Redesigning a minibinder against a DUF2384 domain-containing protein

The target was a DUF2384 domain-containing protein from Planctomycetota.

Target sequence: MLAPRKKTAAKSASRQHAAAKPGVKDEASGKLPTLPAESVEVLTIRQALGVNRKTFSRLSGYSERAVAAWESGKPLSDSSRQRMMELQRLERALSSVMQAEFISQWLQTPNDGFGGLKPVEVIERGEIDRIWRMVYLLESGVAG

Starting binder sequence: MTPEEQRELFEKVKRLIEKVVEYARSPEEAERHYKAVIGLHQVQLSEEAKRQLKEYFERLMREAAQ

Folding the sequences together gives this model.
Amino acid sequence: MLAPRKKTAAKSASRQHAAAKPGVKDEASGKLPTLPAESVEVLTIRQALGVNRKTFSRLSGYSERAVAAWESGKPLSDSSRQRMMELQRLERALSSVMQAEFISQWLQTPNDGFGGLKPVEVIERGEIDRIWRMVYLLESGVAG
Amino acid sequence: MTPEEQRELFEKVKRLIEKVVEYARSPEEAERHYKAVIGLHQVQLSEEAKRQLKEYFERLMREAAQ
Repeated sequence: MLAPRKKTAAKSASRQHAAAKPGVKDEASGKLPTLPAESVEVLTIRQALGVNRKTFSRLSGYSERAVAAWESGKPLSDSSRQRMMELQRLERALSSVMQAEFISQWLQTPNDGFGGLKPVEVIERGEIDRIWRMVYLLESGVAG
Repeated sequence: MTPEEQRELFEKVKRLIEKVVEYARSPEEAERHYKAVIGLHQVQLSEEAKRQLKEYFERLMREAAQ
């Protein structure tokens, strides 16, 4: 029984049939793939939002352990991918109406427009449409 | 932020406030969205800028009520 799966049917498995991990030969640097594109996307989204894993867990609705696993290379499921895409769209939309380096502070600062809630709390409560409405008003305005 | 960046932000926020007043369905909605706009930029705006923007919002609201 071979732990690594053969990638190419035509290629004899004679060289890659070791019970080792998947072939890292597929990387230019000769190392194992460290992260699939989807896990890099999760870390990139969290870094762009500027939040730690605890806060990202609150925004996404997934545990900190799940977030850490995705950032370390675990593939996303279809539903978790859709949530990550939503958070990525949120980050991009906020960047269109404010300087990106202020997004993290904004998410974590009580906001009178949300009755004193932090925007992260608005999202955690399932009320992200309030934020989308704000962005829509701001984007429909203009040259900034 | 540089003084030029602060001026650009101030003008950007003024335009956003204009849109809030233009699109709001009620004064209550306008006030909520105005507060959200100020909250979006609160860490970049000085207290003087926020005071001036509040006066601007209030003037636009009075003009819209004519």

Every structure and effect on binding described here is a model's prediction, presumably a sensible estimate, and none was measured.

We began with K35->Q, in the binder's second helix, which was predicted to impair binding. The lysine had only grazed target D112 and G113, and with glutamine the complex could not be modelled with confidence. Losing a positive charge near the aspartate may have mattered, but that was a guess. The starting design remained our baseline, the best design so far.

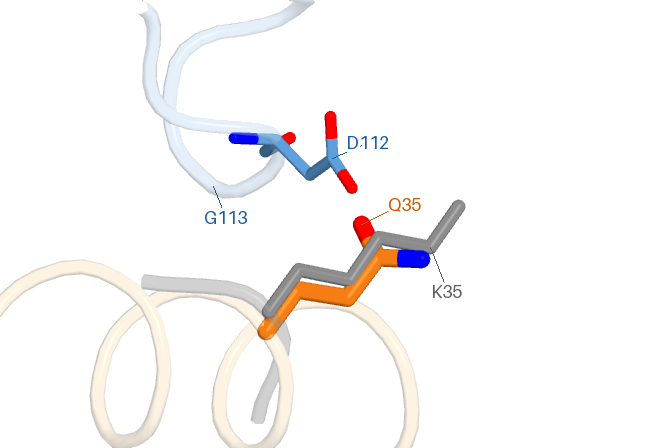
K35->Q beside target D112 and G113, with the old side chain gray, the new one orange and target residues blue. Only one of the repeated predictions is pictured each time, with dashes for its possible hydrogen bonds; the text goes by what most predictions agree on, which may be fewer bonds.

In round two, H33->Y was expected to leave affinity about the same. On the second helix, histidine had rested against target L137, and the larger tyrosine also reached R133 and M134. Binder E29 gained a salt bridge to target R133 and binder Q44 a hydrogen bond to target Q99, but binder R25 came close to the like-charged R133. Gains and costs may have cancelled, and histidine stayed.

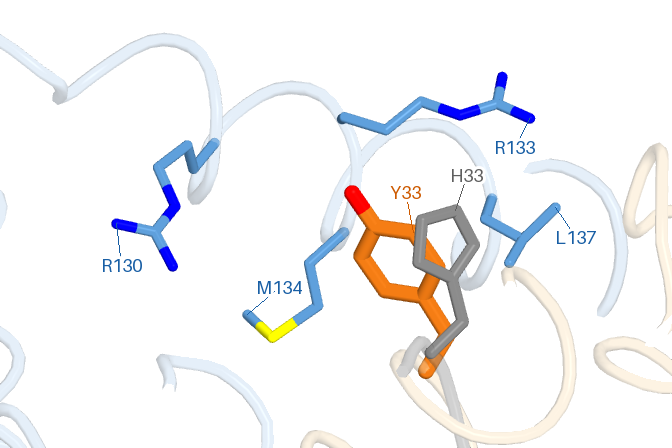
H33->Y with target R130, R133, M134 and L137.

Next came L16->D, in the first helix, and it was predicted to improve binding greatly. Both side chains lay against target L138, hardly a natural partner for aspartate, so that contact did not explain the result. Nearby, binder K19 gained contact with L138 and a hydrogen bond to its backbone, while binder V20 met target L137. Perhaps the smaller residue let the helix settle more favorably. This became the baseline.

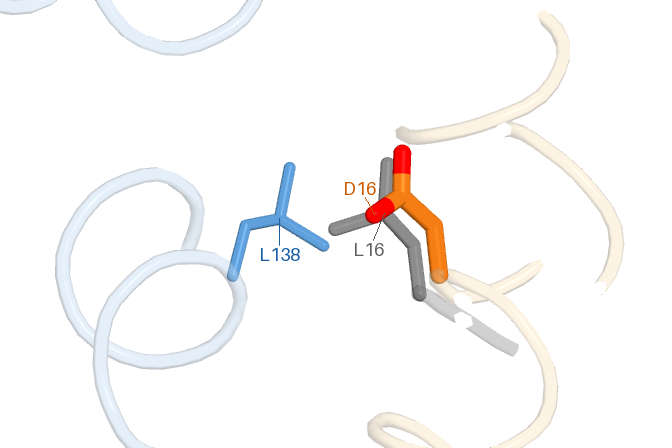
L16->D next to target L138.

Q44->F, in round four, was expected to reduce affinity. In the baseline, this second-helix glutamine hydrogen-bonded to target Q99 and leaned on F102. Phenylalanine touched both but could not make the bond. Binder Q42 also lost its hydrogen bond to the backbone of target P110, and binder V20 and L40 parted from target L137 and V97, respectively. Extra hydrophobic surface seemed a poor trade for polar contacts, and we kept glutamine.

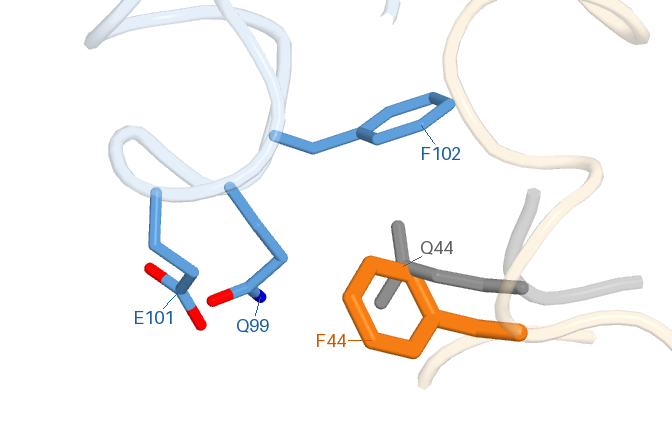
Q44->F with target Q99, E101 and F102.

One residue earlier, V43->I made no appreciable difference to predicted binding. Valine and isoleucine both sat against target F102 and Q105. The added carbon apparently fitted without finding a new partner, so the baseline stood.

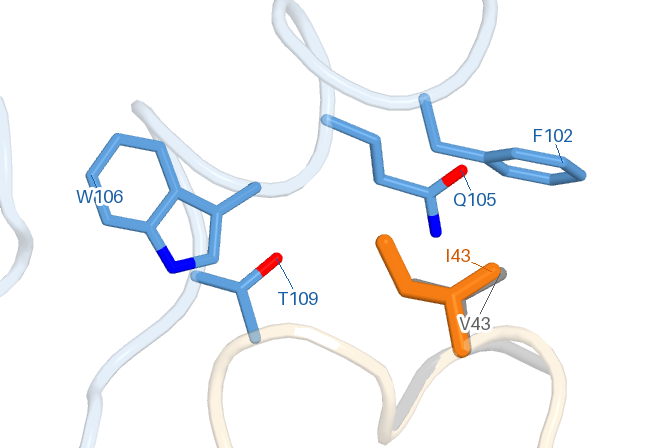
V43->I among target F102, Q105, W106 and T109.

Round six brought Y23->R, in the first helix, which was expected to enhance affinity. Tyrosine had only brushed target S140 and G141, whereas arginine lay against L137 and hydrogen-bonded to its backbone. Binder V20 lost touch with that leucine, and binder L40 with target V97. A flexible side chain may have reached this loop more easily than a rigid ring. We carried R23 forward alongside D16.

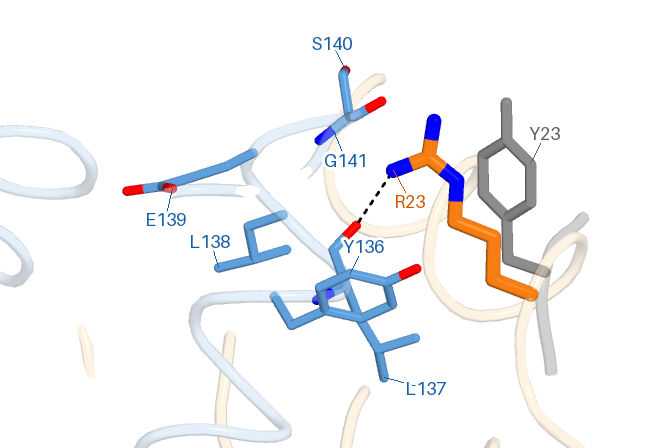
Y23->R beside target Y136 through G141.

With K35->R, predicted affinity was essentially unchanged. In this baseline the lysine touched target D112, and arginine did likewise, keeping a positive charge beside the acid. The mutation was not adopted.

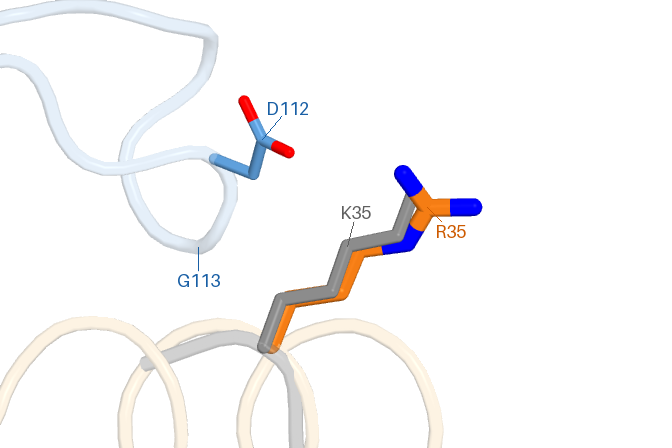
K35->R near target D112 and G113.

L40->F, in round eight, was predicted to impair binding. This second-helix leucine sat in a hydrophobic patch formed by target M98, W106 and M134. Phenylalanine additionally reached L94, V97 and L138 and made a backbone hydrogen bond to W106, but the binder moved. Binder M1, E5 and G39 found new partners, while binder K12 and K19 lost their hydrogen bonds to the backbones of target V97 and L138, and binder D16 left L138. The ring may have been too bulky to sit comfortably, and leucine stayed.

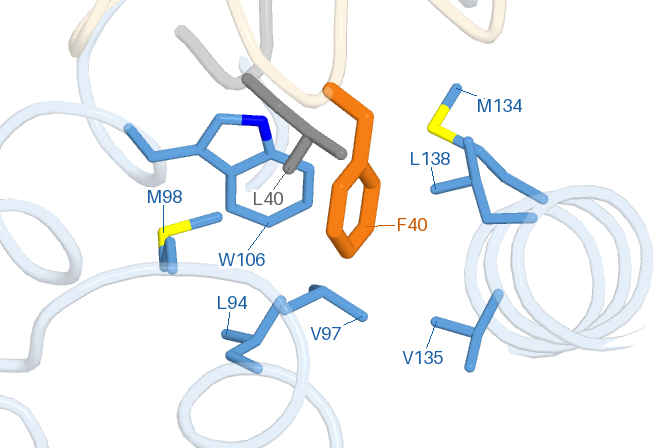
L40->F among target L94, V97, M98, W106, M134, V135 and L138.

At the neighboring position, G39->L was expected to reduce affinity sharply. Glycine had made only faint contact with target W106 and N111. Leucine pressed against N111 and D112, with a backbone hydrogen bond to W106, and the binder was displaced. Despite some new contacts, the backbone bonds from binder K12 and K19 disappeared. There was probably little room for a side chain here, and we retained glycine.

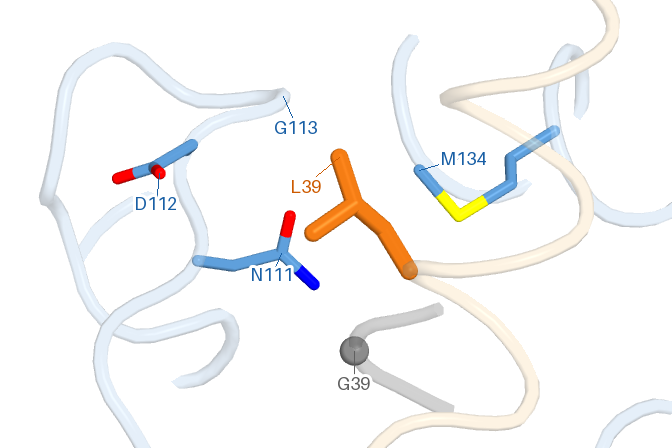
G39->L with target N111, D112, G113 and M134.

Round ten, R23->L, left predicted binding much as it was. Leucine kept the contact with target L137 but could not hydrogen-bond to its backbone. That suggested the earlier gain owed more to reaching L137, or to removing tyrosine, than to arginine's bond or charge. Arginine remained in the baseline.

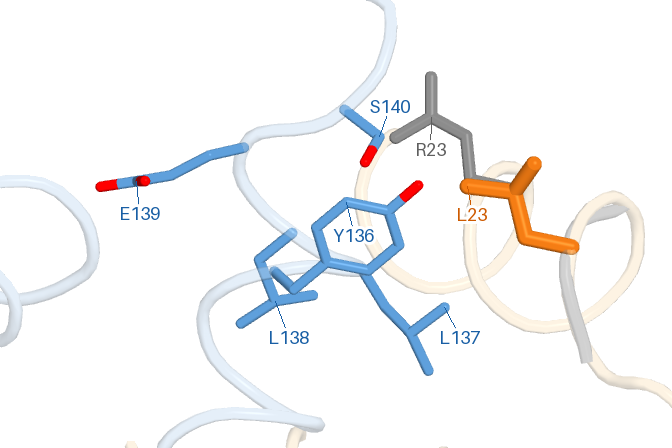
R23->L beside target Y136 through S140.

L40->V was also expected to have little effect on affinity. Where leucine had met target M98, W106 and M134, valine met V97, M134 and L138, with a backbone hydrogen bond to W106. The binder shifted and gave up the same K12, D16 and K19 contacts as with phenylalanine, so those losses alone could not explain the ring's penalty. The baseline did not change.

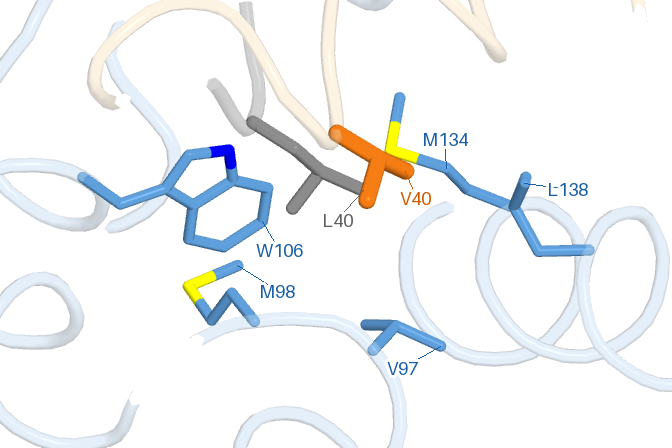
L40->V among target V97, M98, W106, M134 and L138.

In round twelve, G39->I was predicted to impair binding. Unlike the lightly touching glycine, isoleucine lay against target G113, F114 and M134, and made backbone hydrogen bonds to W106 and N111. The binder repositioned, and its K12, D16 and K19 again lost contacts. The penalty was milder than leucine's, but both results were consistent with crowding, so glycine stayed.

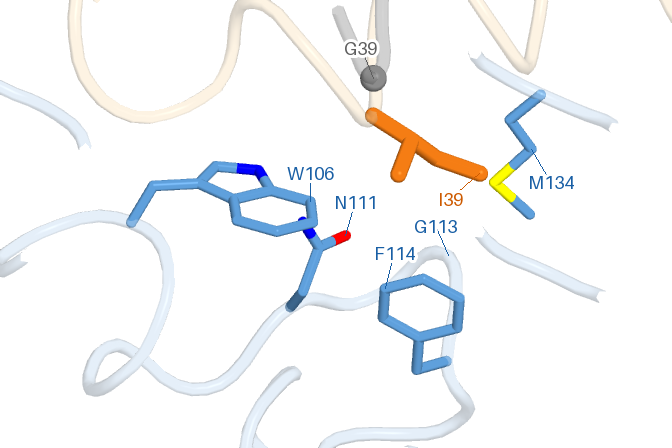
G39->I with target W106, N111, G113, F114 and M134, the old binder overlaid on the new pose.

A drop in affinity was expected for L40->K. Lysine abandoned leucine's partners, target M98, W106 and M134, and instead touched L138 and hydrogen-bonded to the backbone of V97 as the binder moved. Binder R23 and A36 gained contacts while binder K12, D16 and K19 lost some. A charged group presumably suited this greasy patch poorly, and the mutation was dropped.

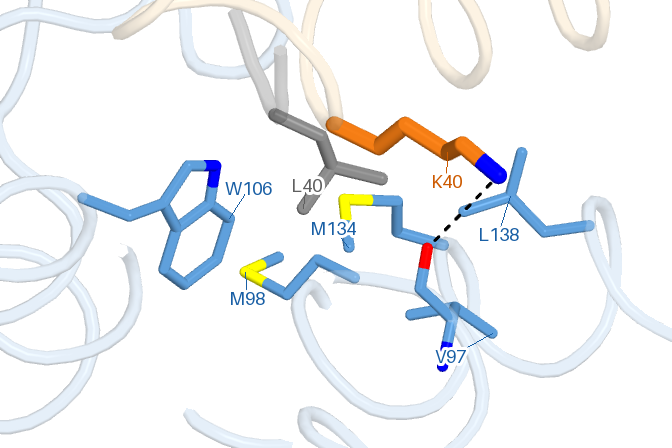
L40->K among target V97, M98, W106, M134 and L138.

Q44->N, in round fourteen, was predicted to weaken binding. Asparagine still touched target F102, but its amide, on a chain one carbon shorter, no longer bonded to Q99. Phenylalanine had lost that bond too, which suggested that the position needed both polarity and reach. Glutamine was retained.

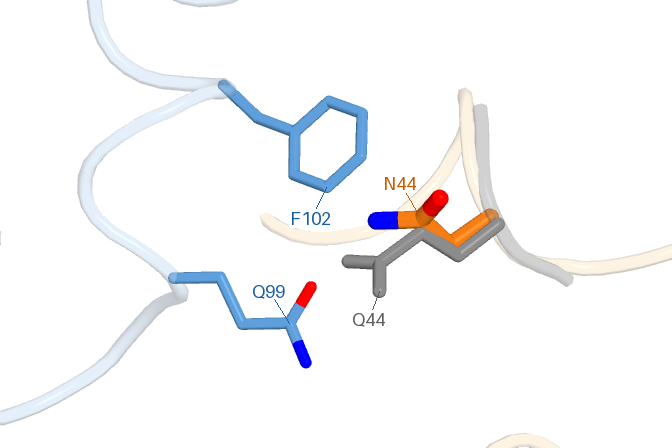
Q44->N with target Q99 and F102.

For L40->I, expected affinity stayed about level. Isoleucine kept target M98, W106 and M134 and added V97, L138 and a backbone hydrogen bond to W106. The binder shifted, trading contacts at its K12, D16 and K19 for new ones at M1, E5 and K19. We kept leucine, though the site seemed to accept branched aliphatic residues generally, and to dislike a ring or a charge.

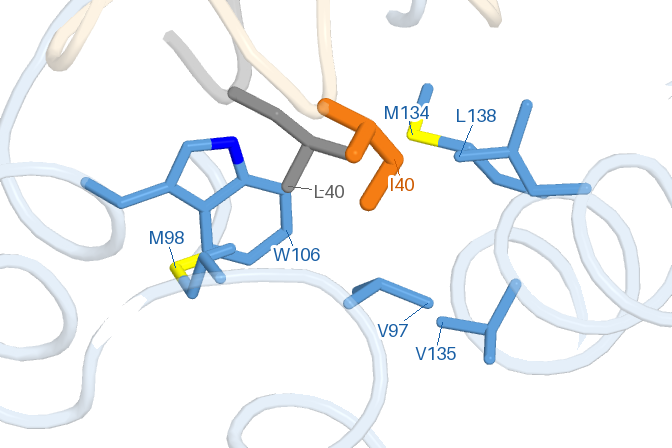
L40->I among target V97, M98, W106, M134, V135 and L138.

Round sixteen introduced A36->S, in the second helix, and it was predicted to improve binding. Serine lay against target M134 just as alanine had, but the binder settled differently. Binder M1 reached target F102, binder E5 hydrogen-bonded to target Q99, and binder G39 made a backbone bond to target W106. Binder K12, K19 and R23 lost their bonds to the backbones of target V97, L138 and L137. Similar rearrangements had accompanied neutral and unfavorable mutations, so the contacts left this gain unexplained. S36 joined the baseline.

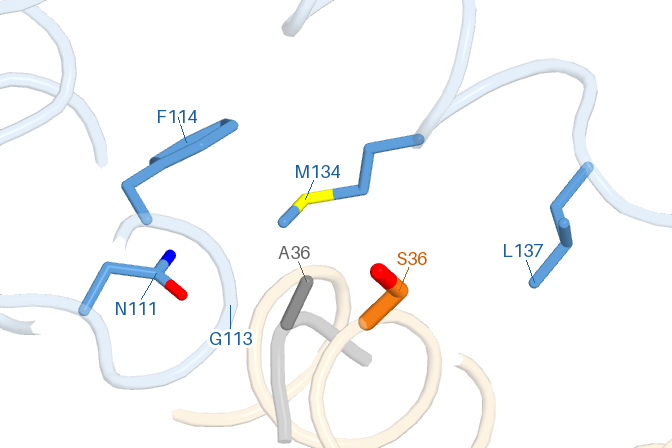
A36->S with target N111, G113, F114, M134 and L137.

On that baseline, K35->F was expected to leave affinity roughly unchanged. Lysine had only skimmed target D112 and G113, whereas phenylalanine rested on D112, and binder Q42 gained contact with target N111. A positive charge was apparently dispensable here, which cast doubt on the charge explanation for round one. Lysine stayed.

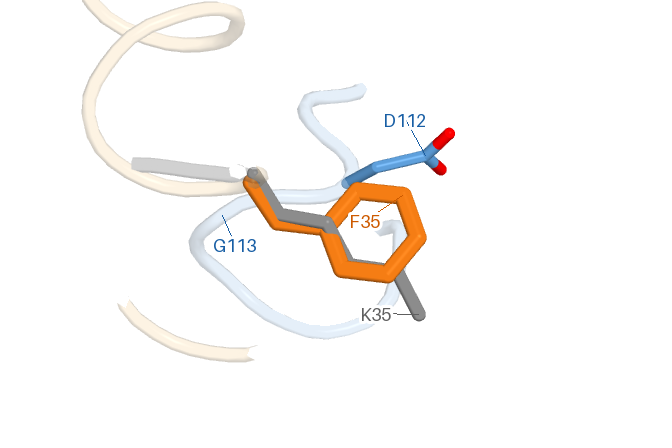
K35->F near target D112 and G113.

K35->R, now in the presence of S36, was predicted to impair binding severely. Arginine touched target D112 more fully than lysine had, but the binder swung back toward its earlier arrangement. Its K12, K19 and R23 regained their hydrogen bonds to the target backbone, while the new contacts of its M1, E5 and G39 vanished. The mutation had been neutral beside A36, so arginine may have conflicted with the placement that S36 favored. It was not kept.

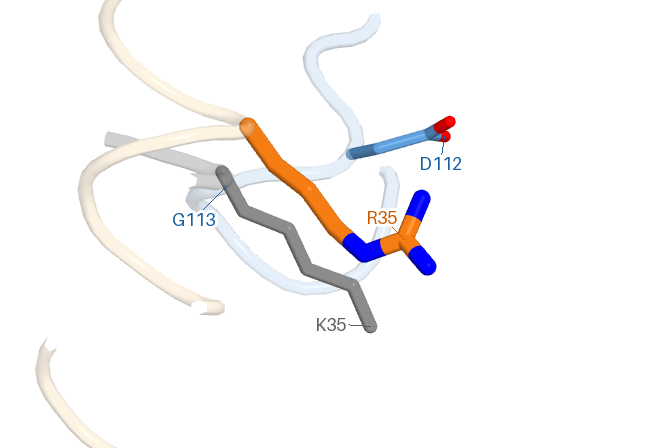
K35->R near target D112 and G113.

The best design overall was therefore the one from round sixteen, carrying L16->D, Y23->R and A36->S. It was predicted to bind far better than the starting design, and its interface was modelled with confidence.

Final binder sequence: MTPEEQRELFEKVKRDIEKVVERARSPEEAERHYKSVIGLHQVQLSEEAKRQLKEYFERLMREAAQ

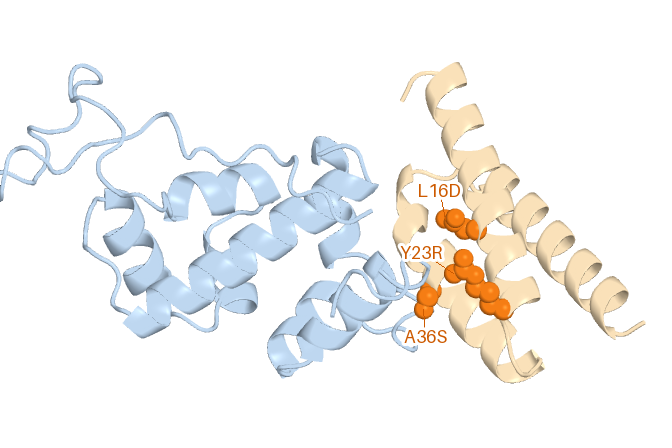
The whole final complex, with the target pale blue, the binder pale orange and side chains that differ from the start as orange spheres.

So what did this target want? The predictions favored a second helix seated closely against it, with a branched aliphatic residue at binder position 40, where leucine finally met target V97, M134 and V135. Glycine was preferred at 39, its backbone bonding to target W106 and N111, and serine at 36, against target M134. Valine or isoleucine served at 43, by target F102 and Q105, and histidine or tyrosine at 33, by target L137. Glutamine was preferred at 44, ending up bonded to the backbone of target Q99, while binder Q42 bonded to that of target P110.

On the first helix, the predictions favored aspartate over leucine at 16, with binder K19 alongside it at target L138, and arginine or leucine over tyrosine at 23. Near the binder's N-terminus, M1 and E5 reached target F102 and Q99. The predictions argued against bulky side chains at 39, phenylalanine or lysine at 40, and phenylalanine or asparagine at 44. At 35 they favored keeping lysine, since glutamine fared poorly in the starting design and arginine very poorly once serine sat next door.